Substitutions in a minibinder against a Pontibacter STAS/SEC14 domain-containing protein

Target, the STAS/SEC14 domain-containing protein from Pontibacter: MRTKTFEKVLDSEYVTIRHCPDERLLWNEWKGAIPSGKLRAAVRFASEYVAANNIELILADFSRMHAPSREDQVWIARTGARILQHSKLRKVANLTSSDIFGQIALETIYDIAAETPLPCEVRNFISEQSAAEWLYSKER

Starting binder: MSEELSELSPEEKEELKEELVEAFVEEGEEETFPTDEEIEEFRESAVKQFEGFLNDPEKFEKLRRDAPWYPEAFERFEEKRRRRKRRRR

Predicted starting complex, target first:
Amino acid sequence: MRTKTFEKVLDSEYVTIRHCPDERLLWNEWKGAIPSGKLRAAVRFASEYVAANNIELILADFSRMHAPSREDQVWIARTGARILQHSKLRKVANLTSSDIFGQIALETIYDIAAETPLPCEVRNFISEQSAAEWLYSKER
Amino acid sequence: MSEELSELSPEEKEELKEELVEAFVEEGEEETFPTDEEIEEFRESAVKQFEGFLNDPEKFEKLRRDAPWYPEAFERFEEKRRRRKRRRR
Repeated sequence: MRTKTFEKVLDSEYVTIRHCPDERLLWNEWKGAIPSGKLRAAVRFASEYVAANNIELILADFSRMHAPSREDQVWIARTGARILQHSKLRKVANLTSSDIFGQIALETIYDIAAETPLPCEVRNFISEQSAAEWLYSKER
Repeated sequence: MSEELSELSPEEKEELKEELVEAFVEEGEEETFPTDEEIEEFRESAVKQFEGFLNDPEKFEKLRRDAPWYPEAFERFEEKRRRRKRRRR
């Protein structure tokens, strides 16, 4: 696989967001136990960036992130879905850790987000290779 | 509806663990496209984590509260438990 060229568009202690314009791809890396205010601000930024820059593909890496609170999960789900429902987004691949509460949180977020028709398919992976293969496949 | 974890025998805790592992793995298969190796990693990790949860009441209560698949897994466990009690009579 050839190396993709990424530009950092957000880089903090808790989240690094990289954009590959050639692939219309966003690579979001989330780390640690993120305080609620910083988490919500970063999620809003990422969602708005997707909409403003015609992002079609997201690789969201949650493998090093602690599960957010239930209140934050609800907020993320509803705010993200509201912003993304009219975007160009086609596929979201989430990298999860083996941490069960992290996987439960992700499942909950997308169950709530599904209350809003989204233009994309969402799938979860434990391997970056499997996620990349799916993101670039012709299949859903 | 839930029963105190401390009231379960070691055998009952093992059965509950097995049901929770299977529910978690089933959910993972439906929500991801794991390879056979990834499925095994899910299972191995789940076994270790659920063992820990059964020995940590605070985390177990969080699991019971938060996992969407917990009610069905627990019902399967309770059904098997009720069958055993009926046979003893």

All structures and effects on binding described here were computational predictions, not measurements.

1. With E38S and F53V adopted, the binder was predicted to hold the target more tightly. In binder helix 2, the short S38 gave up the glutamate's contact with target I126, while V53 kept target F101 but no longer reached I100. These losses did not explain the gain. The variant became the current lead.

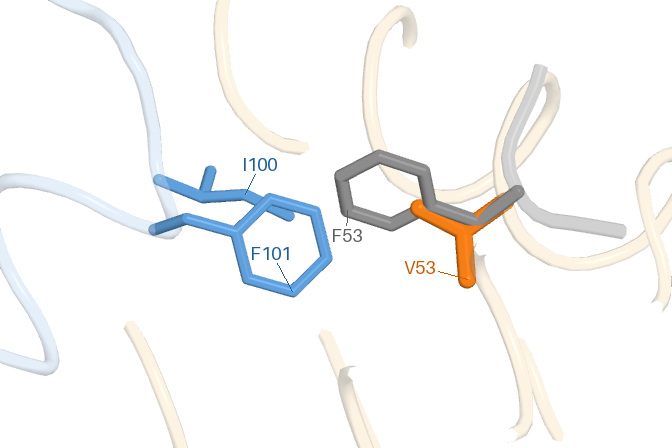
F53V beside target I100 and F101, with the old side chain gray, the new one orange and target residues blue. Here and below, any dashes link polar atoms that lie close in one sampled model; the discussion ignores those that don't recur across predictions.

2. Relative to the current lead, K62L and A67M made the predicted interaction far weaker. K62 in helix 3 had rested against target F101, and A67, in the following loop, against target I104. The variant could not be placed reliably, so the cause was unclear, and it was dropped.

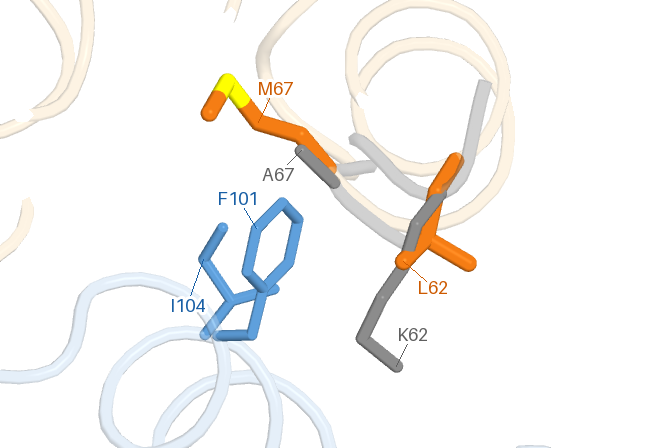
K62L and A67M with target F101 and I104.

3. The computed effect of K62I and L63K on binding was strongly negative. Both original residues had touched target F101, and again no dependable pose emerged. A charge in place of leucine plausibly suited this nonpolar patch poorly, although K62I could also have been responsible. Neither was kept.

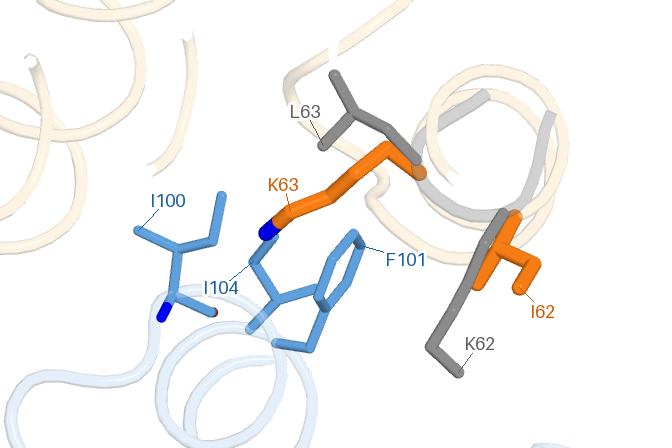
L63K and K62I, overlaid on the earlier pose, with target I100, F101 and I104.

4. Had F42I and L63Q gone ahead, the current lead was expected to remain much the better binder. F42 had lain against target Q103 and L63 against target F101, but the variant's position was uncertain. Both polar replacements of L63 had now accompanied large losses, suggesting, without isolating, a need for hydrophobic contact there.

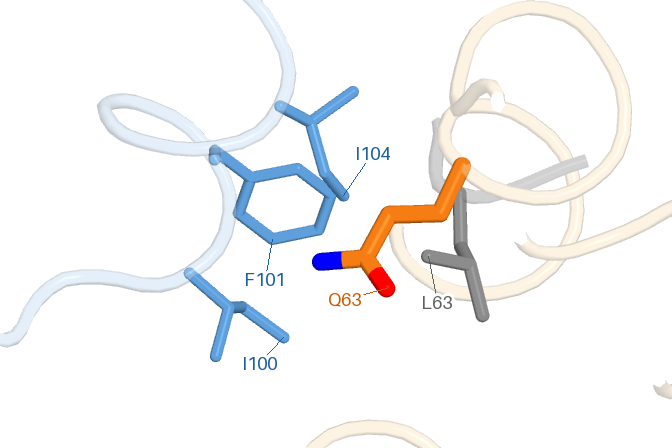
L63Q, overlaid on the earlier pose, with target I100, F101 and I104.

5. The P34G variant was modelled as binding more tightly than the current lead, and replaced it. The loop proline had made no lasting contact, and glycine only grazed target S130. However, neighboring F33 gained contact with target R123 and a backbone hydrogen bond with target N124, while F42 regained target I126. Glycine's flexibility probably let the loop settle against the target's strand.

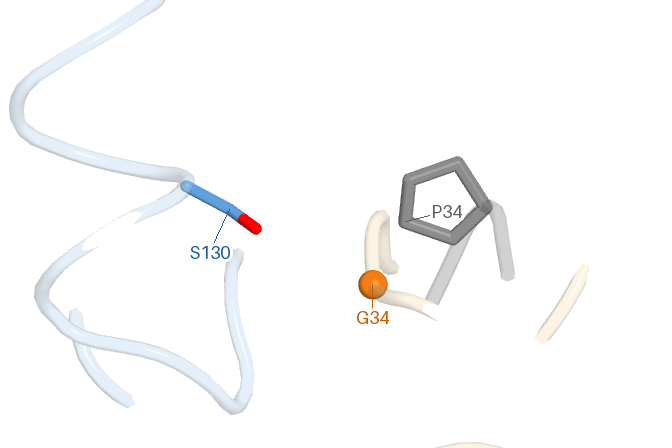
P34G near target S130, with the old binder overlaid on the new pose.

6. With E31K and S45D adopted, the target was predicted to be held about equally tightly. E31 in helix 1 had sat near the like charges of target E107 and D111; lysine lay along E107 and formed a salt bridge with D111. Binder position 45 only brushed target S98 either way. Despite the better charge pairing, the current lead stood.

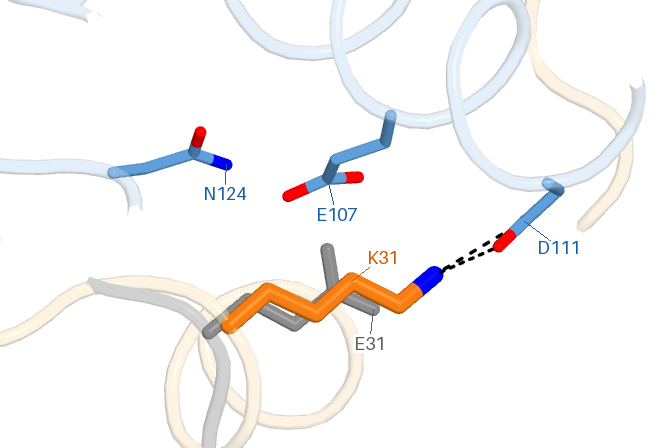
E31K with target E107, D111 and N124.

7. Relative to the current lead, E31K and T32G made the computed interaction stronger, and both were kept. K31 again bridged to target D111. G32 surrendered threonine's contacts with target F125 and I126, and F33 moved from the target's strand to its helical Q103, L106 and E107. Comparison with trial 6 suggested that the looser loop contributed, though T32G was never tested alone.

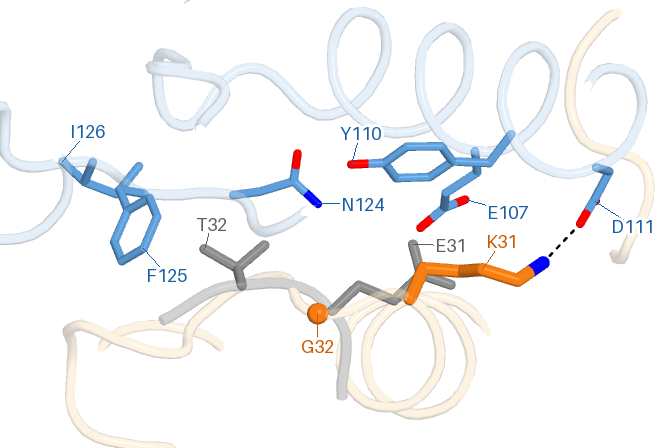
E31K and T32G with target E107, D111, N124, F125 and I126.

8. The predicted effect of D36A, F50L and D66E was strongly negative. D36 in helix 2 had touched target F125, I126 and S130 and hydrogen-bonded to the backbone of target I126 and S127; alanine did none of this. L50 retained target I100, and position 66 stayed peripheral. The lost hydrogen bonds were a likely, but unisolated, cause. All three were discarded.

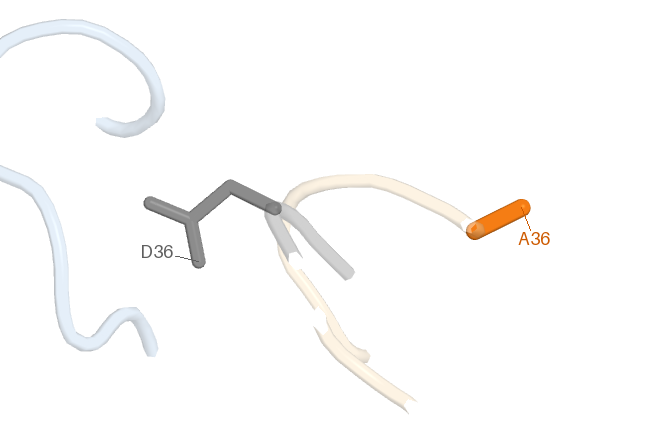
D36A, with the old binder overlaid on the new pose and no target residue close enough to draw.

9. Had F24Y and K59Y gone ahead, the current lead was expected to remain the better binder. F24 in helix 1 had nestled against target I100, Q103 and I104. In a different pose, Y24 hydrogen-bonded to target D99, and Y59 met target R70, F101 and I104, where lysine had just skimmed F101. These contacts apparently did not compensate for the rearrangement.

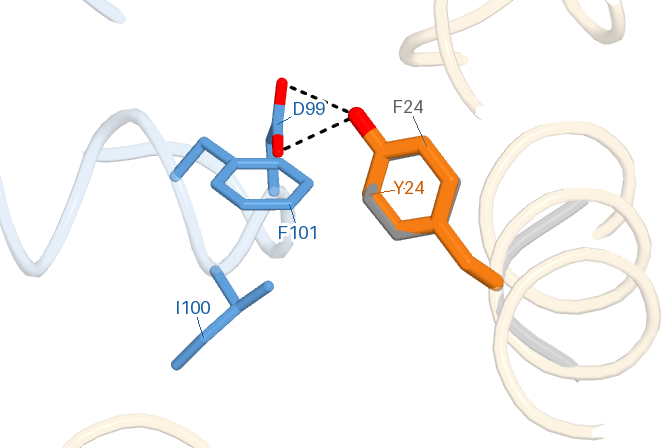
F24Y with target D99, I100 and F101, the old binder overlaid on the new pose.

10. The W69E variant was modelled as binding less tightly than the current lead, and was dropped. Tryptophan in helix 4 had covered target I104. Glutamate instead made a salt bridge with target R70 and a hydrogen bond with target T108. In this design, the polar contacts seemingly did not repay the lost hydrophobic one.

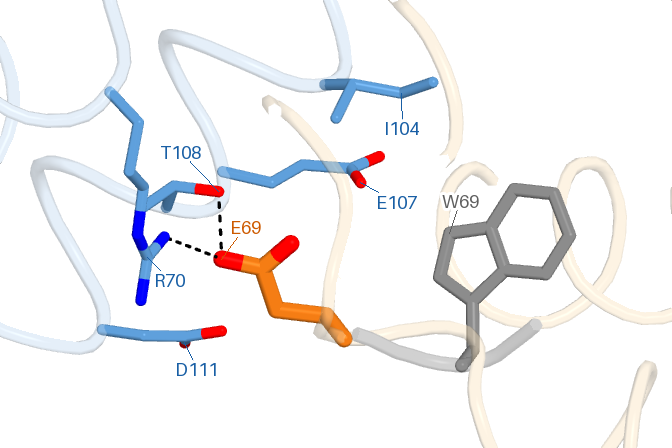
W69E with target R70, I104, E107, T108 and D111.

11. With F24L and D66S adopted, the target was predicted to be held far more weakly. The smaller L24 kept target I100 but lost Q103 and I104, while S66 remained marginal. Binder T35 also lost its hydrogen bond to the backbone of target N124. The aromatic ring's reach probably mattered, and the current lead stayed.

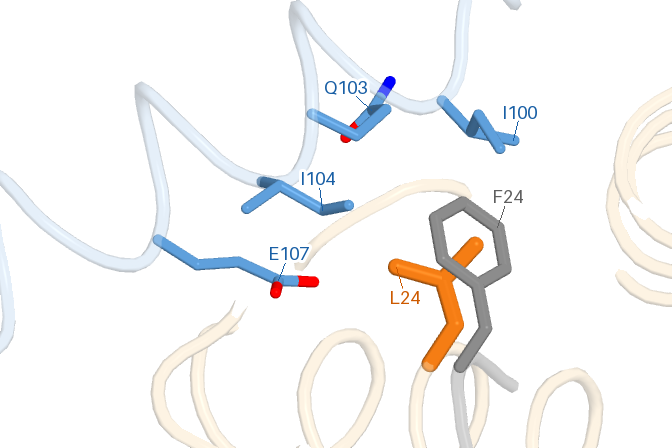
F24L with target I100, Q103, I104 and E107.

12. Relative to the current lead, F24L, D36E and D66E made the computed interaction weaker, and were rejected. L24 again reached only target I100. E36 kept its charge and touched target F125 but lost the hydrogen bonds to target I126 and S127, perhaps because it was too long. E66 made only glancing contacts.

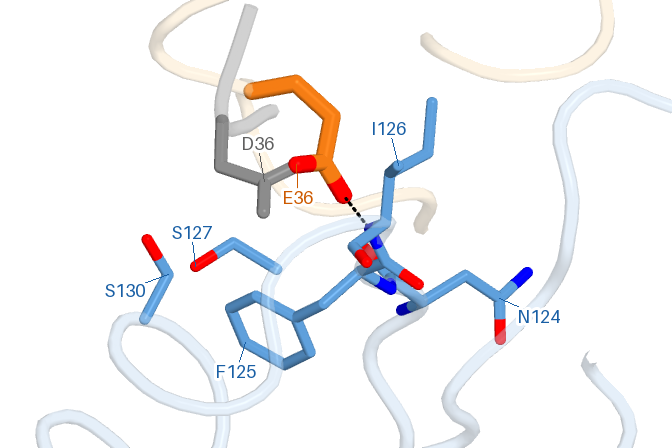
D36E with target N124, F125, I126, S127 and S130.

13. The predicted effect of G28R, S38D and F42L was positive, and all three entered the current lead. Where glycine in helix 1 had scarcely met the target, R28 formed a salt bridge with target E107 and a hydrogen bond to the backbone of target Q103. L42 added target S98 and I126 to its Q103 contact, and D38 lightly touched target F125 through S127. Arginine suited this acidic surface, but the credit could not be divided.

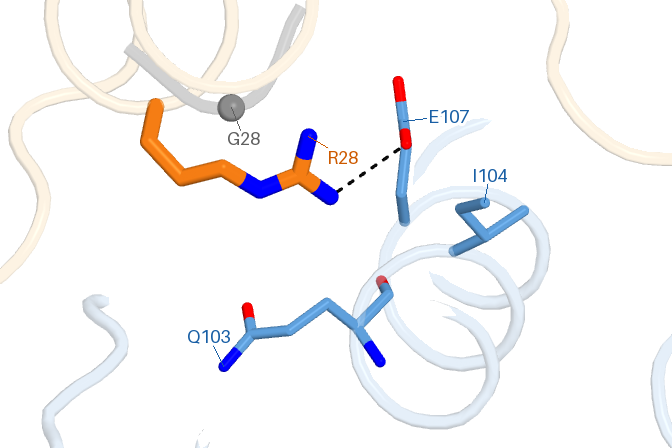
G28R with target Q103, I104 and E107.

14. Had A67K gone ahead, the current lead was expected to remain the better binder. Lysine kept alanine's contact with target I104 and added a salt bridge with target E107, but W69 lost target I104 and L42 lost target I126. The longer side chain may have disturbed the surrounding fit.

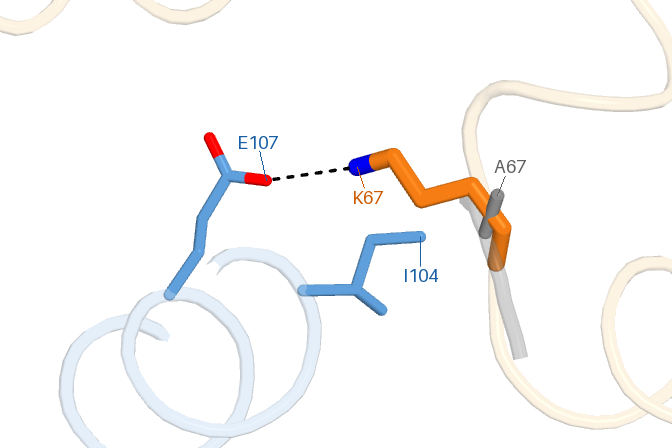
A67K with target I104 and E107.

15. The variant carrying S45D and W69E was modelled as binding about as tightly as the current lead, which stayed. D45 preserved serine's hydrogen bond to target S98. E69 lost the contact with target I104 and the hydrogen bond to target E107, whose like charge it now faced. New contacts from K31 and D38 may have compensated; the cost seen in trial 10 evidently depended on context.

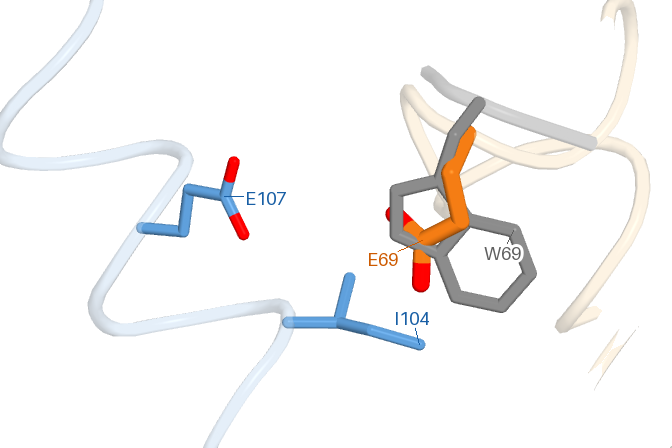
W69E with target I104 and E107.

16. With E12Q and T35G adopted, the target was predicted to be held about equally tightly. Position 12 had no lasting target contact either way, and T35 had only grazed target S130. The loss of hydrogen bonds from G32 and G34 to target R123 carried no apparent net cost. Neither substitution was kept.

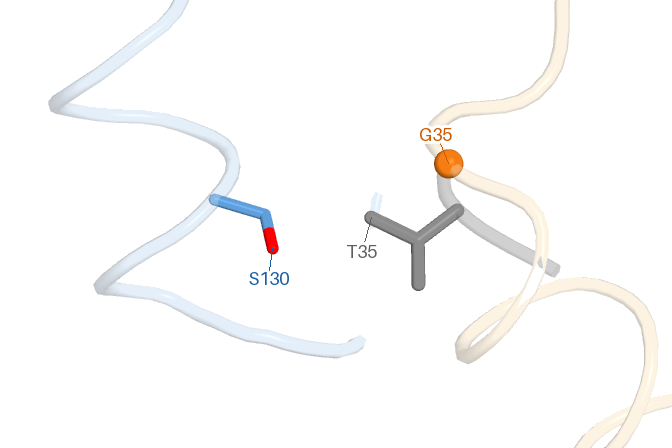
T35G near target S130.

17. Relative to the current lead, G34A, A46K and W69I made the computed interaction far weaker, and were discarded. The pose shifted, and A34 lacked glycine's backbone hydrogen bonds to target R123 and N124. I69 only skimmed target I104, although K46 gained a hydrogen bond to target Q103. Together with trial 5, this suggested that position 34 needed glycine's freedom, though the other substitutions could have contributed.

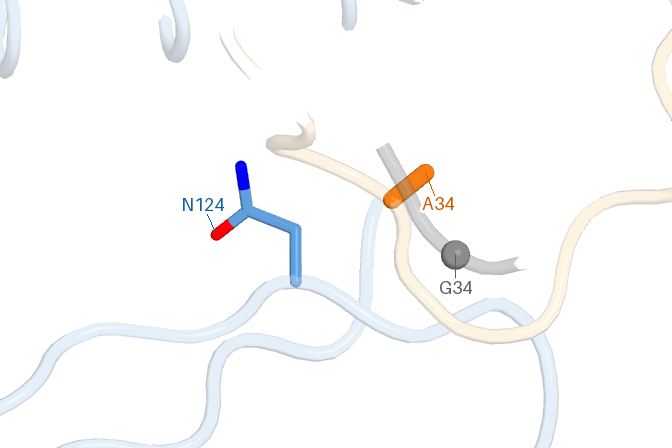
G34A near target N124, with the old binder overlaid on the new pose.

18. The predicted effect of T35G and A67K was strongly negative, and the current lead stayed. K67 again bridged to target E107, but R28 lost its hydrogen bond to target Q103, and G32 and G34 lost theirs to target R123. The loss exceeded that from A67K alone, so a loosened loop may have compounded it.

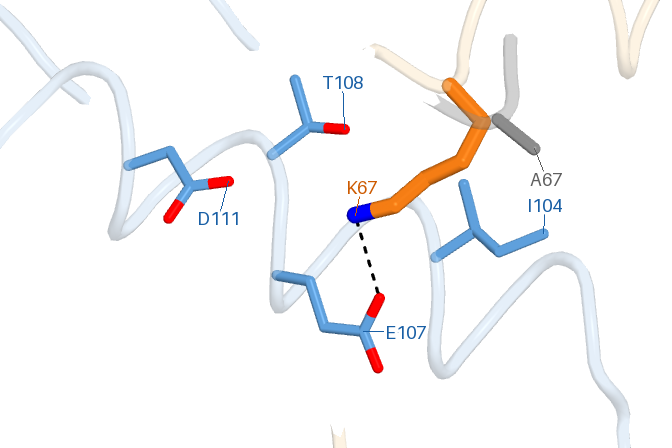
A67K with target I104, E107, T108 and D111.

19. Had S45D gone ahead, the current lead was expected to be roughly matched as a binder. Aspartate kept the hydrogen bond to target S98 and added some contact with it, suggesting that either small polar residue served. Serine was retained.

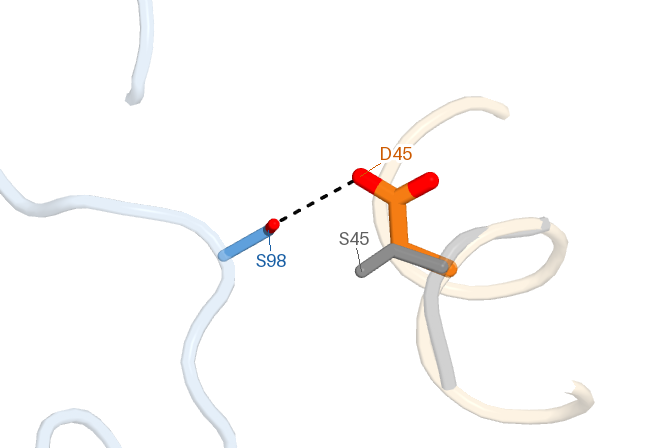
S45D with target S98.

The best design came from trial 13. It differed from the start by G28R, E31K, T32G, P34G, E38D, F42L and F53V, and was predicted to bind far better, with a confidently modelled interface.

Final binder: MSEELSELSPEEKEELKEELVEAFVEEREEKGFGTDEDIEELRESAVKQFEGVLNDPEKFEKLRRDAPWYPEAFERFEEKRRRRKRRRR

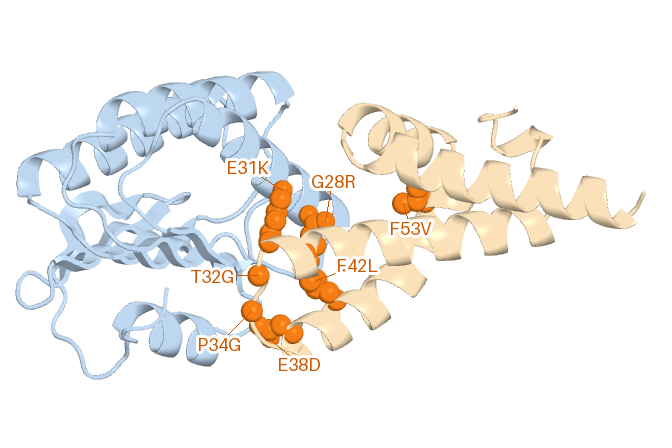
The final complex, with the target pale blue, the binder pale orange and side chains that differ from the start as orange spheres.

The predictions favored nonpolar cover for target I100, F101 and I104, supplied by binder F24, F50, V53, L63, A67 and, less consistently, W69, along with the stem of K62. They favored positive side chains at binder positions 28 and 31, facing target E107 and D111. Glycines at 32 and 34 brought the loop's backbone to target R123 and N124, while F33 and L42 lay between target Q103 and I126. Polar residues at 45 and 49 hydrogen-bonded to the target around S98.

The predictions disfavored lengthening A67, even to gain a salt bridge. They also went against variants that replaced F24, G34, D36 or K62, or made L63 polar, although each of those changes came with others.